# Reading an antibody interface on a spore coat protein

The target is a CotY/CotZ family spore coat protein from Sporosarcina.

Target sequence: MNSCCICKEMEKLLEEQKLLENFGKDCRYLQLPKKMDTIPFMLVSTDKFSNFQAIYNKGLTPFFRIESLIPSTCCAKLRLLKPSNLYGRYTNCVSELYALQKTDVCIYVNICCFIAIEPLAPQFVDRTPPFIEVKV

Starting antibody Fv: VH: QVQLVQSGAEVKKPGASVKVSCRASGYTFIRHRLHWVRQAPGQGLEWMGWSGPLPDETNYTQKFQGRVTLTTDTSINTAYMELSRLRPDDTAVYYCAREAPGTEFGPAFDPWGQGTLVTVSS VL: QSVLTQPPSASGSPGQSVTISCTGTSNDFGLYQEISWYQHHPGKAPKLMIYEDSKRASGVPDRFSGSKSGNTASLTVSGLQAEDEADYYCNSGANSQTSVFGGGTKLTVL

Folding the sequences together gives this model.
């Protein structure tokens, strides 16, 4: 069995994501203000060594959550994450990134087609907006 | 009501500077970027840049880099546009406009200030 | 740098429909950028008419509609009235940091 190194690293990322997701579940005294359940990441493709991007609605996103992985084939189900800046506007710029929002869109990829995984901080995912907007 | 009220018309000589103010009311000033747009006589609308008080940031078109300064004073909910080294072709009506909330893939500007005519003549 | 191209003029008779186009110069125009439309009467501030490609701003009559297909956005004014005579501008974000207006279209009601 010759799993590629990226597939093995994605297995480790999925395991760590599961540990994060289960943190504090049975705690009586630990009060968590926000549950973190995602280690977001980008993937670097073999073509031009650039970040892989997928279409969500009217934009492209390089940001994903791993939902599942089949170790024998290295087929992964990835959830698209929508990037936004401090004002809630879509951004494709990591330096402007404020939040990553889980979407209802998933894709299936062969993880071995990528050469790198670039993880990001879990605190970005479903991050509370800094402002509360009154909806009319 | 959400309003943007701009300072009055100005007449300047070439080489001088002008500072136009835009006072906001009816919304939380720090939550929205404020854009500046001008219209020269017989021309279309030209986007100049924005200022955002949180974080305190600005961005300009390359055309105005080095001549335009966009600032805010959050204590009085006011934004300023200063344009230096004025030329006759800077004669225009200058507008401020609020970046509306709730849009995702492109700004929408609502409301707009009433406009400030800046005339640059010898 | 994104460029938005509009026809310089459009015209129609009262009661007719007129469509104003706004065409981007990049293949990615339709995928990444929502279009807003502004009505500008001389001597007044521009007024937001359409945002997010097709949503009418508050107080805008339903005879104004917007759409986008591929690299072209369209503003349609049906049931044309004399008060609709104005300049119309499309606008798009070139990215999250910048914005661009089209060249404008002078709508004449005959």
């Amino acid at each position: 069995m010759n799993s590629c190194c990226i597939c093995k690293e994605m297995e480790k990322l999925l395991e760590e994501q599961k540990l994060l997701e289960n943190f504090g579940k049975d705690c009586r005294y630990l009060q968590l203000p926000k549950k973190m359940d995602t280690i977001p990441f980008m993937l670097v493709s073999t073509d031009k060594f650039s970040n892989f991007q997928a279409i969500y609605n009217k934009g492209l996103t390089p940001f994903f959550r791993i939902e599942s992985l089949i170790p024998s084939t290295c087929c992964a189900k990835l959830r698209l994450l929508k990037p936004s800046n401090l004002y809630g506007r879509y951004t494709n710029c990591v330096s402007e990134l404020y939040a990553l929002q889980k979407t209802d869109v998933c894709i299936y990829v062969n993880i071995c087609c990528f050469i790198a995984i670039e993880p990001l901080a879990p605190q970005f995912v479903d991050r509370t907006p800094p402002f509360i907007e009154v909806k009319v | 009501q959400v309003q943007l009220v701009q300072s009055g018309a100005e007449v300047k000589k070439p080489g001088a500077s002008v500072k136009v103010s835009c006072r906001a009311s009816g919304y939380t000033f720090i939550r929205h970027r404020l854009h500046w747009v001008r219209q020269a006589p017989g021309q279309g609308l030209e986007w100049m840049g924005w200022s955002g008080p949180l974080p305190d940031e600005t961005n300009y078109t390359q055309k105005f880099q080095g001549r335009v300064t966009l600032t805010t004073d959050t204590s009085i909910n006011t934004a300023y546009m200063e344009l230096s080294r004025l030329r006759p072709d800077d004669t225009a009506v200058y507008y401020c406009a609020r970046e509306a909330p709730g849009t995702e893939f492109g700004p929408a500007f609502d409301p707009w200030g009433q406009g400030t005519l800046v005339t640059v003549s010898s | 740098q994104s460029v938005l191209t509009q026809p310089p003029s459009a015209s129609g008779s009262p009661g007719q429909s007129v469509t104003i186009s706004c065409t981007g110069t990049s293949n990615d125009f339709g995928l990444y950028q929502e279009i807003s439309w502004y009505q500008h009467h001389p001597g007044k501030a521009p007024k937001l008419m359409i945002y997010e490609d097709s949503k009418r701003a508050s107080g805008v009559p339903d005879r104004f509609s917007g759409s986008k297909s591929g690299n072209t956005a369209s503003l349609t004014v049906s049931g044309l009235q004399a008060e609709d005579e104005a300049d119309y501008y499309c606008n798009s974000g070139a990215n999250s940091q910048t914005s661009v207006f089209g060249g404008g279209t002078k709508l004449t009601v005959l």

All structures and binding effects here are computed predictions that experiments would still have to confirm.

## CDR-H3 and its surroundings

The first mutant is H:F105->R/L:Y32->H (H: and L: mark the sequentially numbered heavy and light chains, and target residues have no prefix). It replaces aromatic residues in CDR-H3 and CDR-L1 whose contacts are unknown, because the starting antibody cannot be placed reliably on the target. The modelled interaction gets weaker, so the start remains the parent sequence, the best design so far. The mutant's placement is also uncertain, leaving no structural explanation.

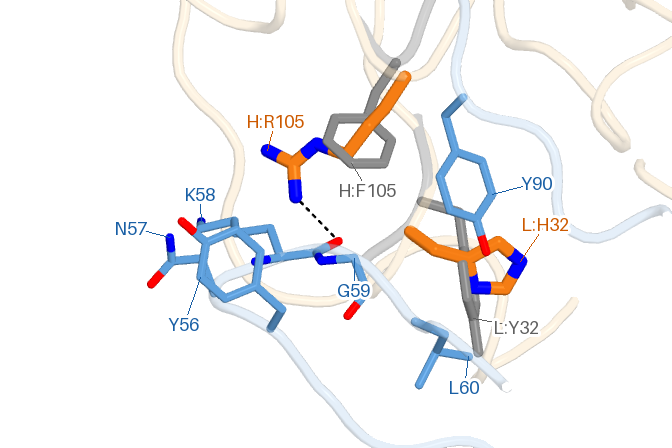
H:F105->R/L:Y32->H with target Y56 to L60 and Y90, showing old side chains in gray, new ones in orange and target residues in blue. These views use one predicted model apiece and draw its polar contacts as dashes; the text follows the consensus of the predictions, so the two can differ.

H:A100->L/H:P101->N changes adjacent CDR-H3 residues, again with no dependable picture of their contacts. The modelled interaction gets stronger, and both edits enter the parent sequence. The antibody now has a defined position: H:L100 rests against V136, while H:N101 touches Y87 and F131 and hydrogen-bonds to the F131 backbone. Added nonpolar surface or release from proline's backbone constraint could help, but neither edit can be credited alone.

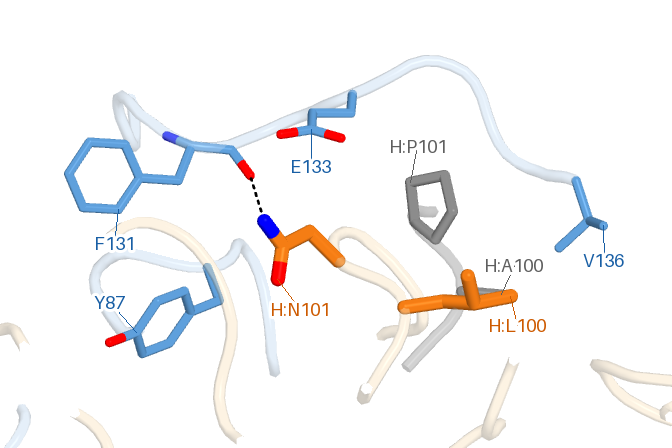
H:A100->L/H:P101->N with target Y87, F131, E133 and V136.

H:E104->Y replaces a glutamate that forms a salt bridge with K82 and a backbone-to-backbone hydrogen bond with Y90. The modelled interaction becomes much stronger, and the edit is kept. Tyrosine preserves the backbone bond, lies against K82, P83, S84, R89 and Y90, and hydrogen-bonds to the P83 backbone. Lysine and arginine have long hydrocarbon stems, so even a charged patch can suit a ring, and this broad fit probably outweighs the lost salt bridge.

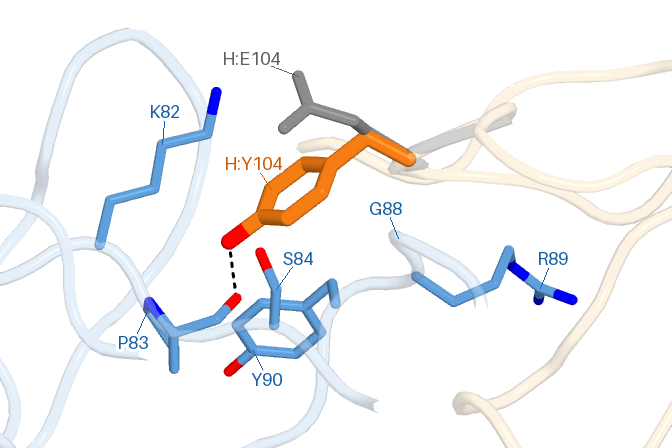
H:E104->Y with target K82 to S84 and G88 to Y90.

H:G102->Y adds a ring where glycine contacts Y87 through a backbone hydrogen bond. The modelled interaction is essentially unchanged, so the parent sequence keeps glycine. Tyrosine retains that bond, touches Y87, G88, F131 and E133, and bonds to the F131 backbone, but H:N101 loses its own hold on F131. The new contacts may largely substitute for old ones.

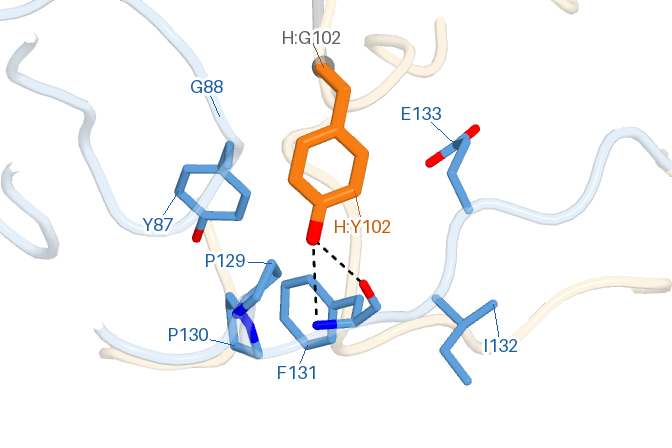
H:G102->Y with target Y87, G88 and P129 to E133.

In H:R98->T/H:L100->G, the outgoing arginine only grazes V134 and the leucine sits against V136. This pair makes the modelled interaction much weaker and is dropped. Neither new residue contacts the target consistently, and H:N101 loses Y87 and F131, although H:I30 now meets F131. The edits may disturb support for the loop as well as removing packing, but their effects cannot be separated.

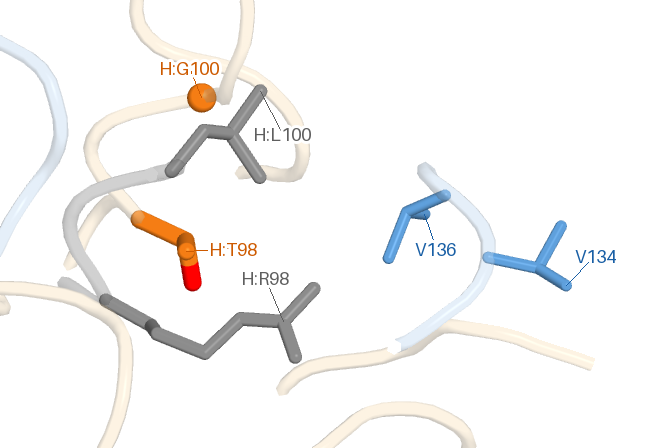
H:R98->T/H:L100->G with target V134 and V136.

H:F105->Q exchanges a ring lying against K58, G59 and Y90 for a polar amide. The modelled interaction weakens, and phenylalanine stays. Glutamine touches K58 and hydrogen-bonds to its backbone, but gives up G59 and Y90. Elsewhere, H:H32 gains a bond to E133, while L:Y32 loses K58 and H:N101 loses its F131 bond. The new hydrogen bonds apparently do not repay the lost aromatic packing.

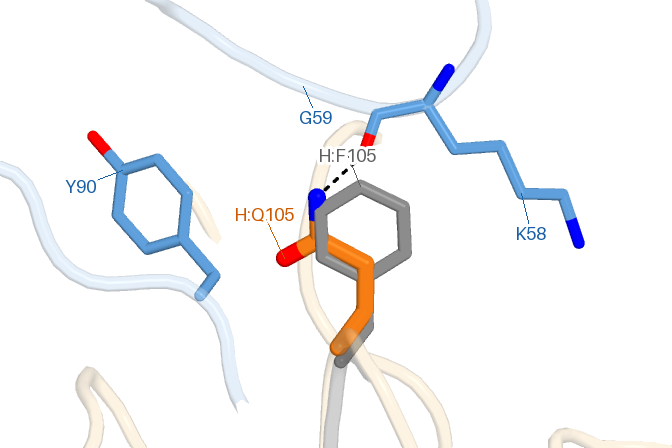
H:F105->Q with target K58, G59 and Y90.

## The light-chain loops

L:S96->K, in CDR-L3, replaces a serine hydrogen-bonded to target E96. A weaker modelled interaction follows, and the edit is discarded. Despite its complementary charge, lysine finds no stable partner, and the H:L100 contact with V136 and H:N101 bond to F131 also disappear. The long side chain may be unable to reproduce serine's short-range geometry.

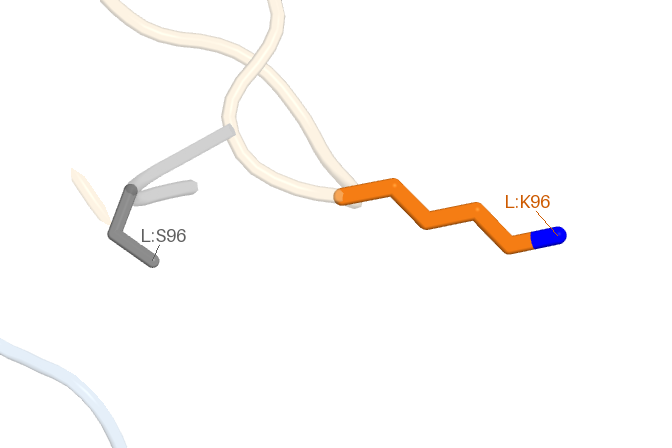
L:S96->K with the parent overlaid on the mutant's pose and no target residue near enough to draw.

L:L31->W enlarges a CDR-L1 leucine that leans on target L60. The modelled interaction holds about level, and leucine is retained. Tryptophan only brushes K58 and G59, so its extra surface seems to go unused. The absence of a clear penalty suggests that the L60 contact contributes little.

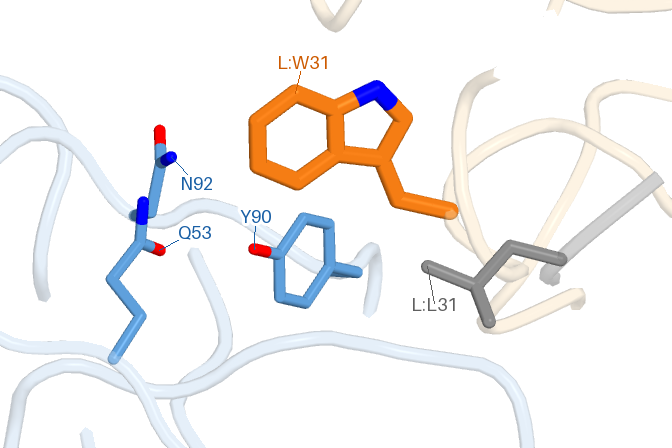
L:L31->W with target Q53, Y90 and N92, the parent overlaid on the mutant's pose.

## Around the target's K82 to Y90 segment

H:Y104->L swaps out the tyrosine that spans K82 to S84, R89 and Y90. The modelled interaction gets much weaker, so the parent sequence stands. Leucine still touches K82 and Y90 and keeps the Y90 backbone bond, but loses the remaining packing and the P83 hydrogen bond. Hydrophobicity alone seems insufficient without tyrosine's reach, flat ring and hydroxyl.

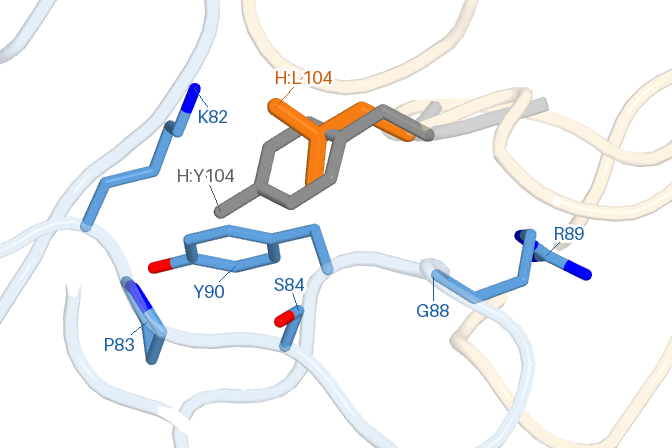
H:Y104->L with target K82 to S84 and G88 to Y90.

H:R33->G removes a CDR-H1 side chain that lies against Y87 and forms a salt bridge with E96, while sitting near the like-charged R89. Here the modelled interaction becomes far weaker, and arginine stays. The mutant can no longer be positioned reliably, so individual losses cannot be traced. Arginine plausibly helps anchor the antibody despite the nearby positive charge.

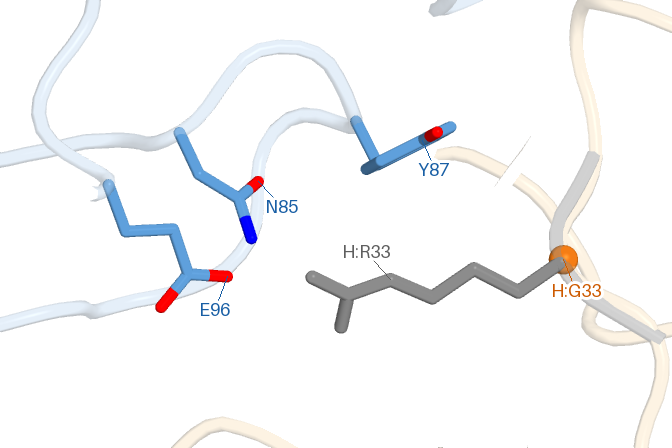
H:R33->G overlaid on the parent's pose, with target N85, Y87 and E96.

L:Y32->R replaces a CDR-L1 ring that contacts K58, G59 and Y90. There is no appreciable change in the modelled interaction, and the parent sequence keeps tyrosine. Arginine touches G59 and makes a backbone-to-backbone hydrogen bond with K58, which may offset the lost ring contacts.

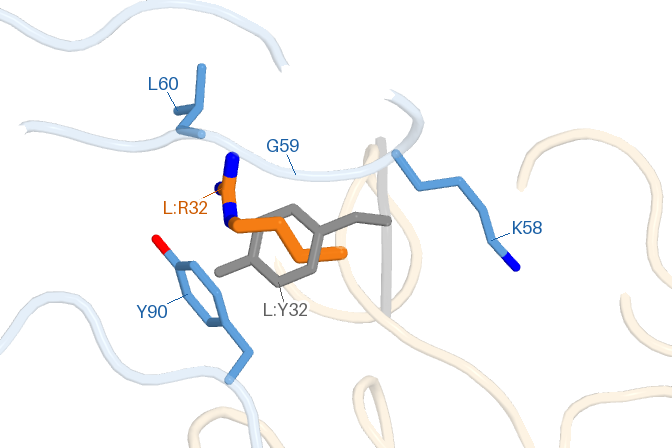
L:Y32->R with target K58, G59, L60 and Y90.

H:P55->L alters a CDR-H2 proline that only skims target L86 and Y87. The modelled interaction strengthens, making this mutant the parent sequence. Leucine settles against L86, and L:Q97 gains packing with E96. A closer nonpolar fit is the likely benefit, and it comes despite losing the salt bridge from H:R33 to E96 and the hydrogen bonds from H:L54 to Y87 and H:N101 to F131.

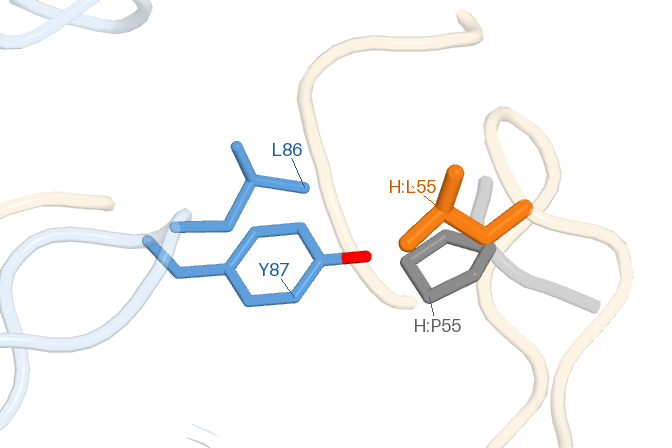
H:P55->L with target L86 and Y87.

## The target's charged E96, K82 and R89

L:S96->E puts an acid in place of the serine bonded to target E96. The modelled interaction gets weaker, and serine remains. Glutamate lies against Y90 instead of bonding to E96, and L:Y32 loses its Y90 contact. Repulsion may contribute, but lysine also fares poorly here, so the simpler inference is that this site prefers a small hydrogen-bonding residue.

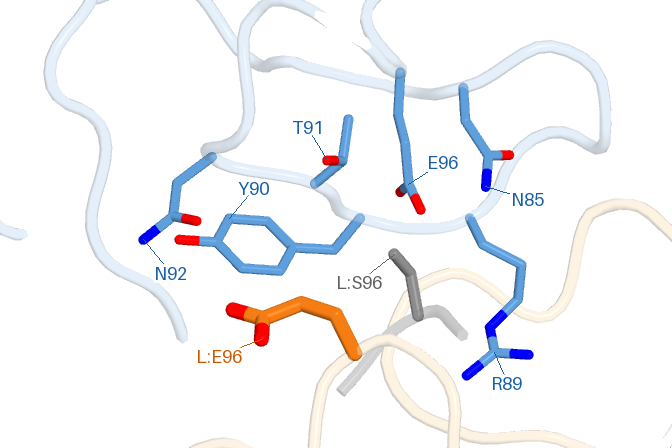
L:S96->E with target N85, R89 to N92 and E96.

H:Y104->E restores the starting residue, replacing the ring that covers K82 to S84, R89 and Y90. The result is a much weaker modelled interaction, and tyrosine is retained. Glutamate recovers the K82 salt bridge and keeps the Y90 backbone bond. Some polar contacts appear elsewhere, including the H:R33 salt bridge, while H:D110 loses V136 and L:S96 loses E96. Again, charge pairing seems a poor substitute for tyrosine's fit.

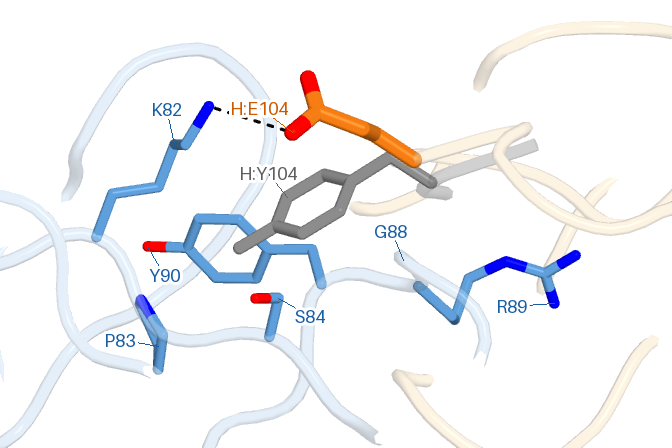
H:Y104->E with target K82 to S84 and G88 to Y90.

H:R33->M substitutes a long neutral side chain for the arginine, which now touches Y87 and sits near R89 without bridging to E96. The modelled interaction weakens sharply, and the edit is not kept. Methionine preserves the Y87 packing, but the backbone hydrogen bonds from H:G102 to Y87 and H:T103 to R89 vanish. Together with the glycine mutant, this suggests that arginine helps position CDR-H3, a role its direct target contacts would not reveal.

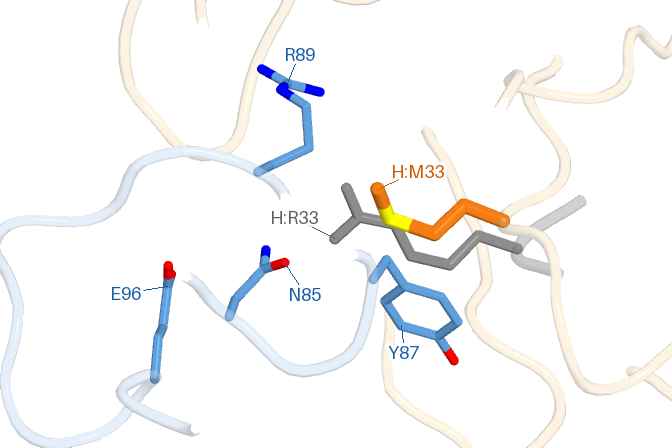
H:R33->M with target N85, Y87, R89 and E96.

## The whole interface

The best design carries H:P55->L/H:A100->L/H:P101->N/H:E104->Y. Its modelled interaction is much stronger than the starting antibody's, and its interface is confidently predicted.

Final sequence: VH: QVQLVQSGAEVKKPGASVKVSCRASGYTFIRHRLHWVRQAPGQGLEWMGWSGPLLDETNYTQKFQGRVTLTTDTSINTAYMELSRLRPDDTAVYYCARELNGTYFGPAFDPWGQGTLVTVSS VL: QSVLTQPPSASGSPGQSVTISCTGTSNDFGLYQEISWYQHHPGKAPKLMIYEDSKRASGVPDRFSGSKSGNTASLTVSGLQAEDEADYYCNSGANSQTSVFGGGTKLTVL

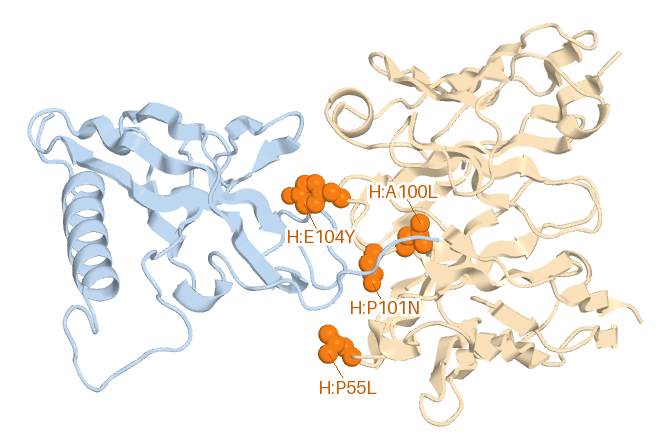
The final complex, with the target pale blue, the antibody pale orange and side chains that differ from the start as orange spheres.

The predictions favor a CDR-H3 whose backbone hydrogen-bonds along target Y87 to Y90, with tyrosine at H:104 reaching toward P83 and phenylalanine at H:105 covering K58, G59 and Y90. Around this core they favor arginine at H:33, nonpolar leucine at H:55 against target L86, and small, polar serine at L:96 facing E96. H:L100 and H:N101 help as a pair, though neither is among the final model's main contacts. The acidic H:E99 pairs with R89, and L:E34 and L:D53 with K58, but no mutant tests these salt bridges.

Larger rings at H:102 or L:31, or arginine at L:32, bring no predicted gain. The models argue against trimming H:R98 and H:L100 together, placing a long charged residue at L:96, removing H:R33 merely because it neighbors a like charge, and giving up the aromatic packing at H:104 or H:105.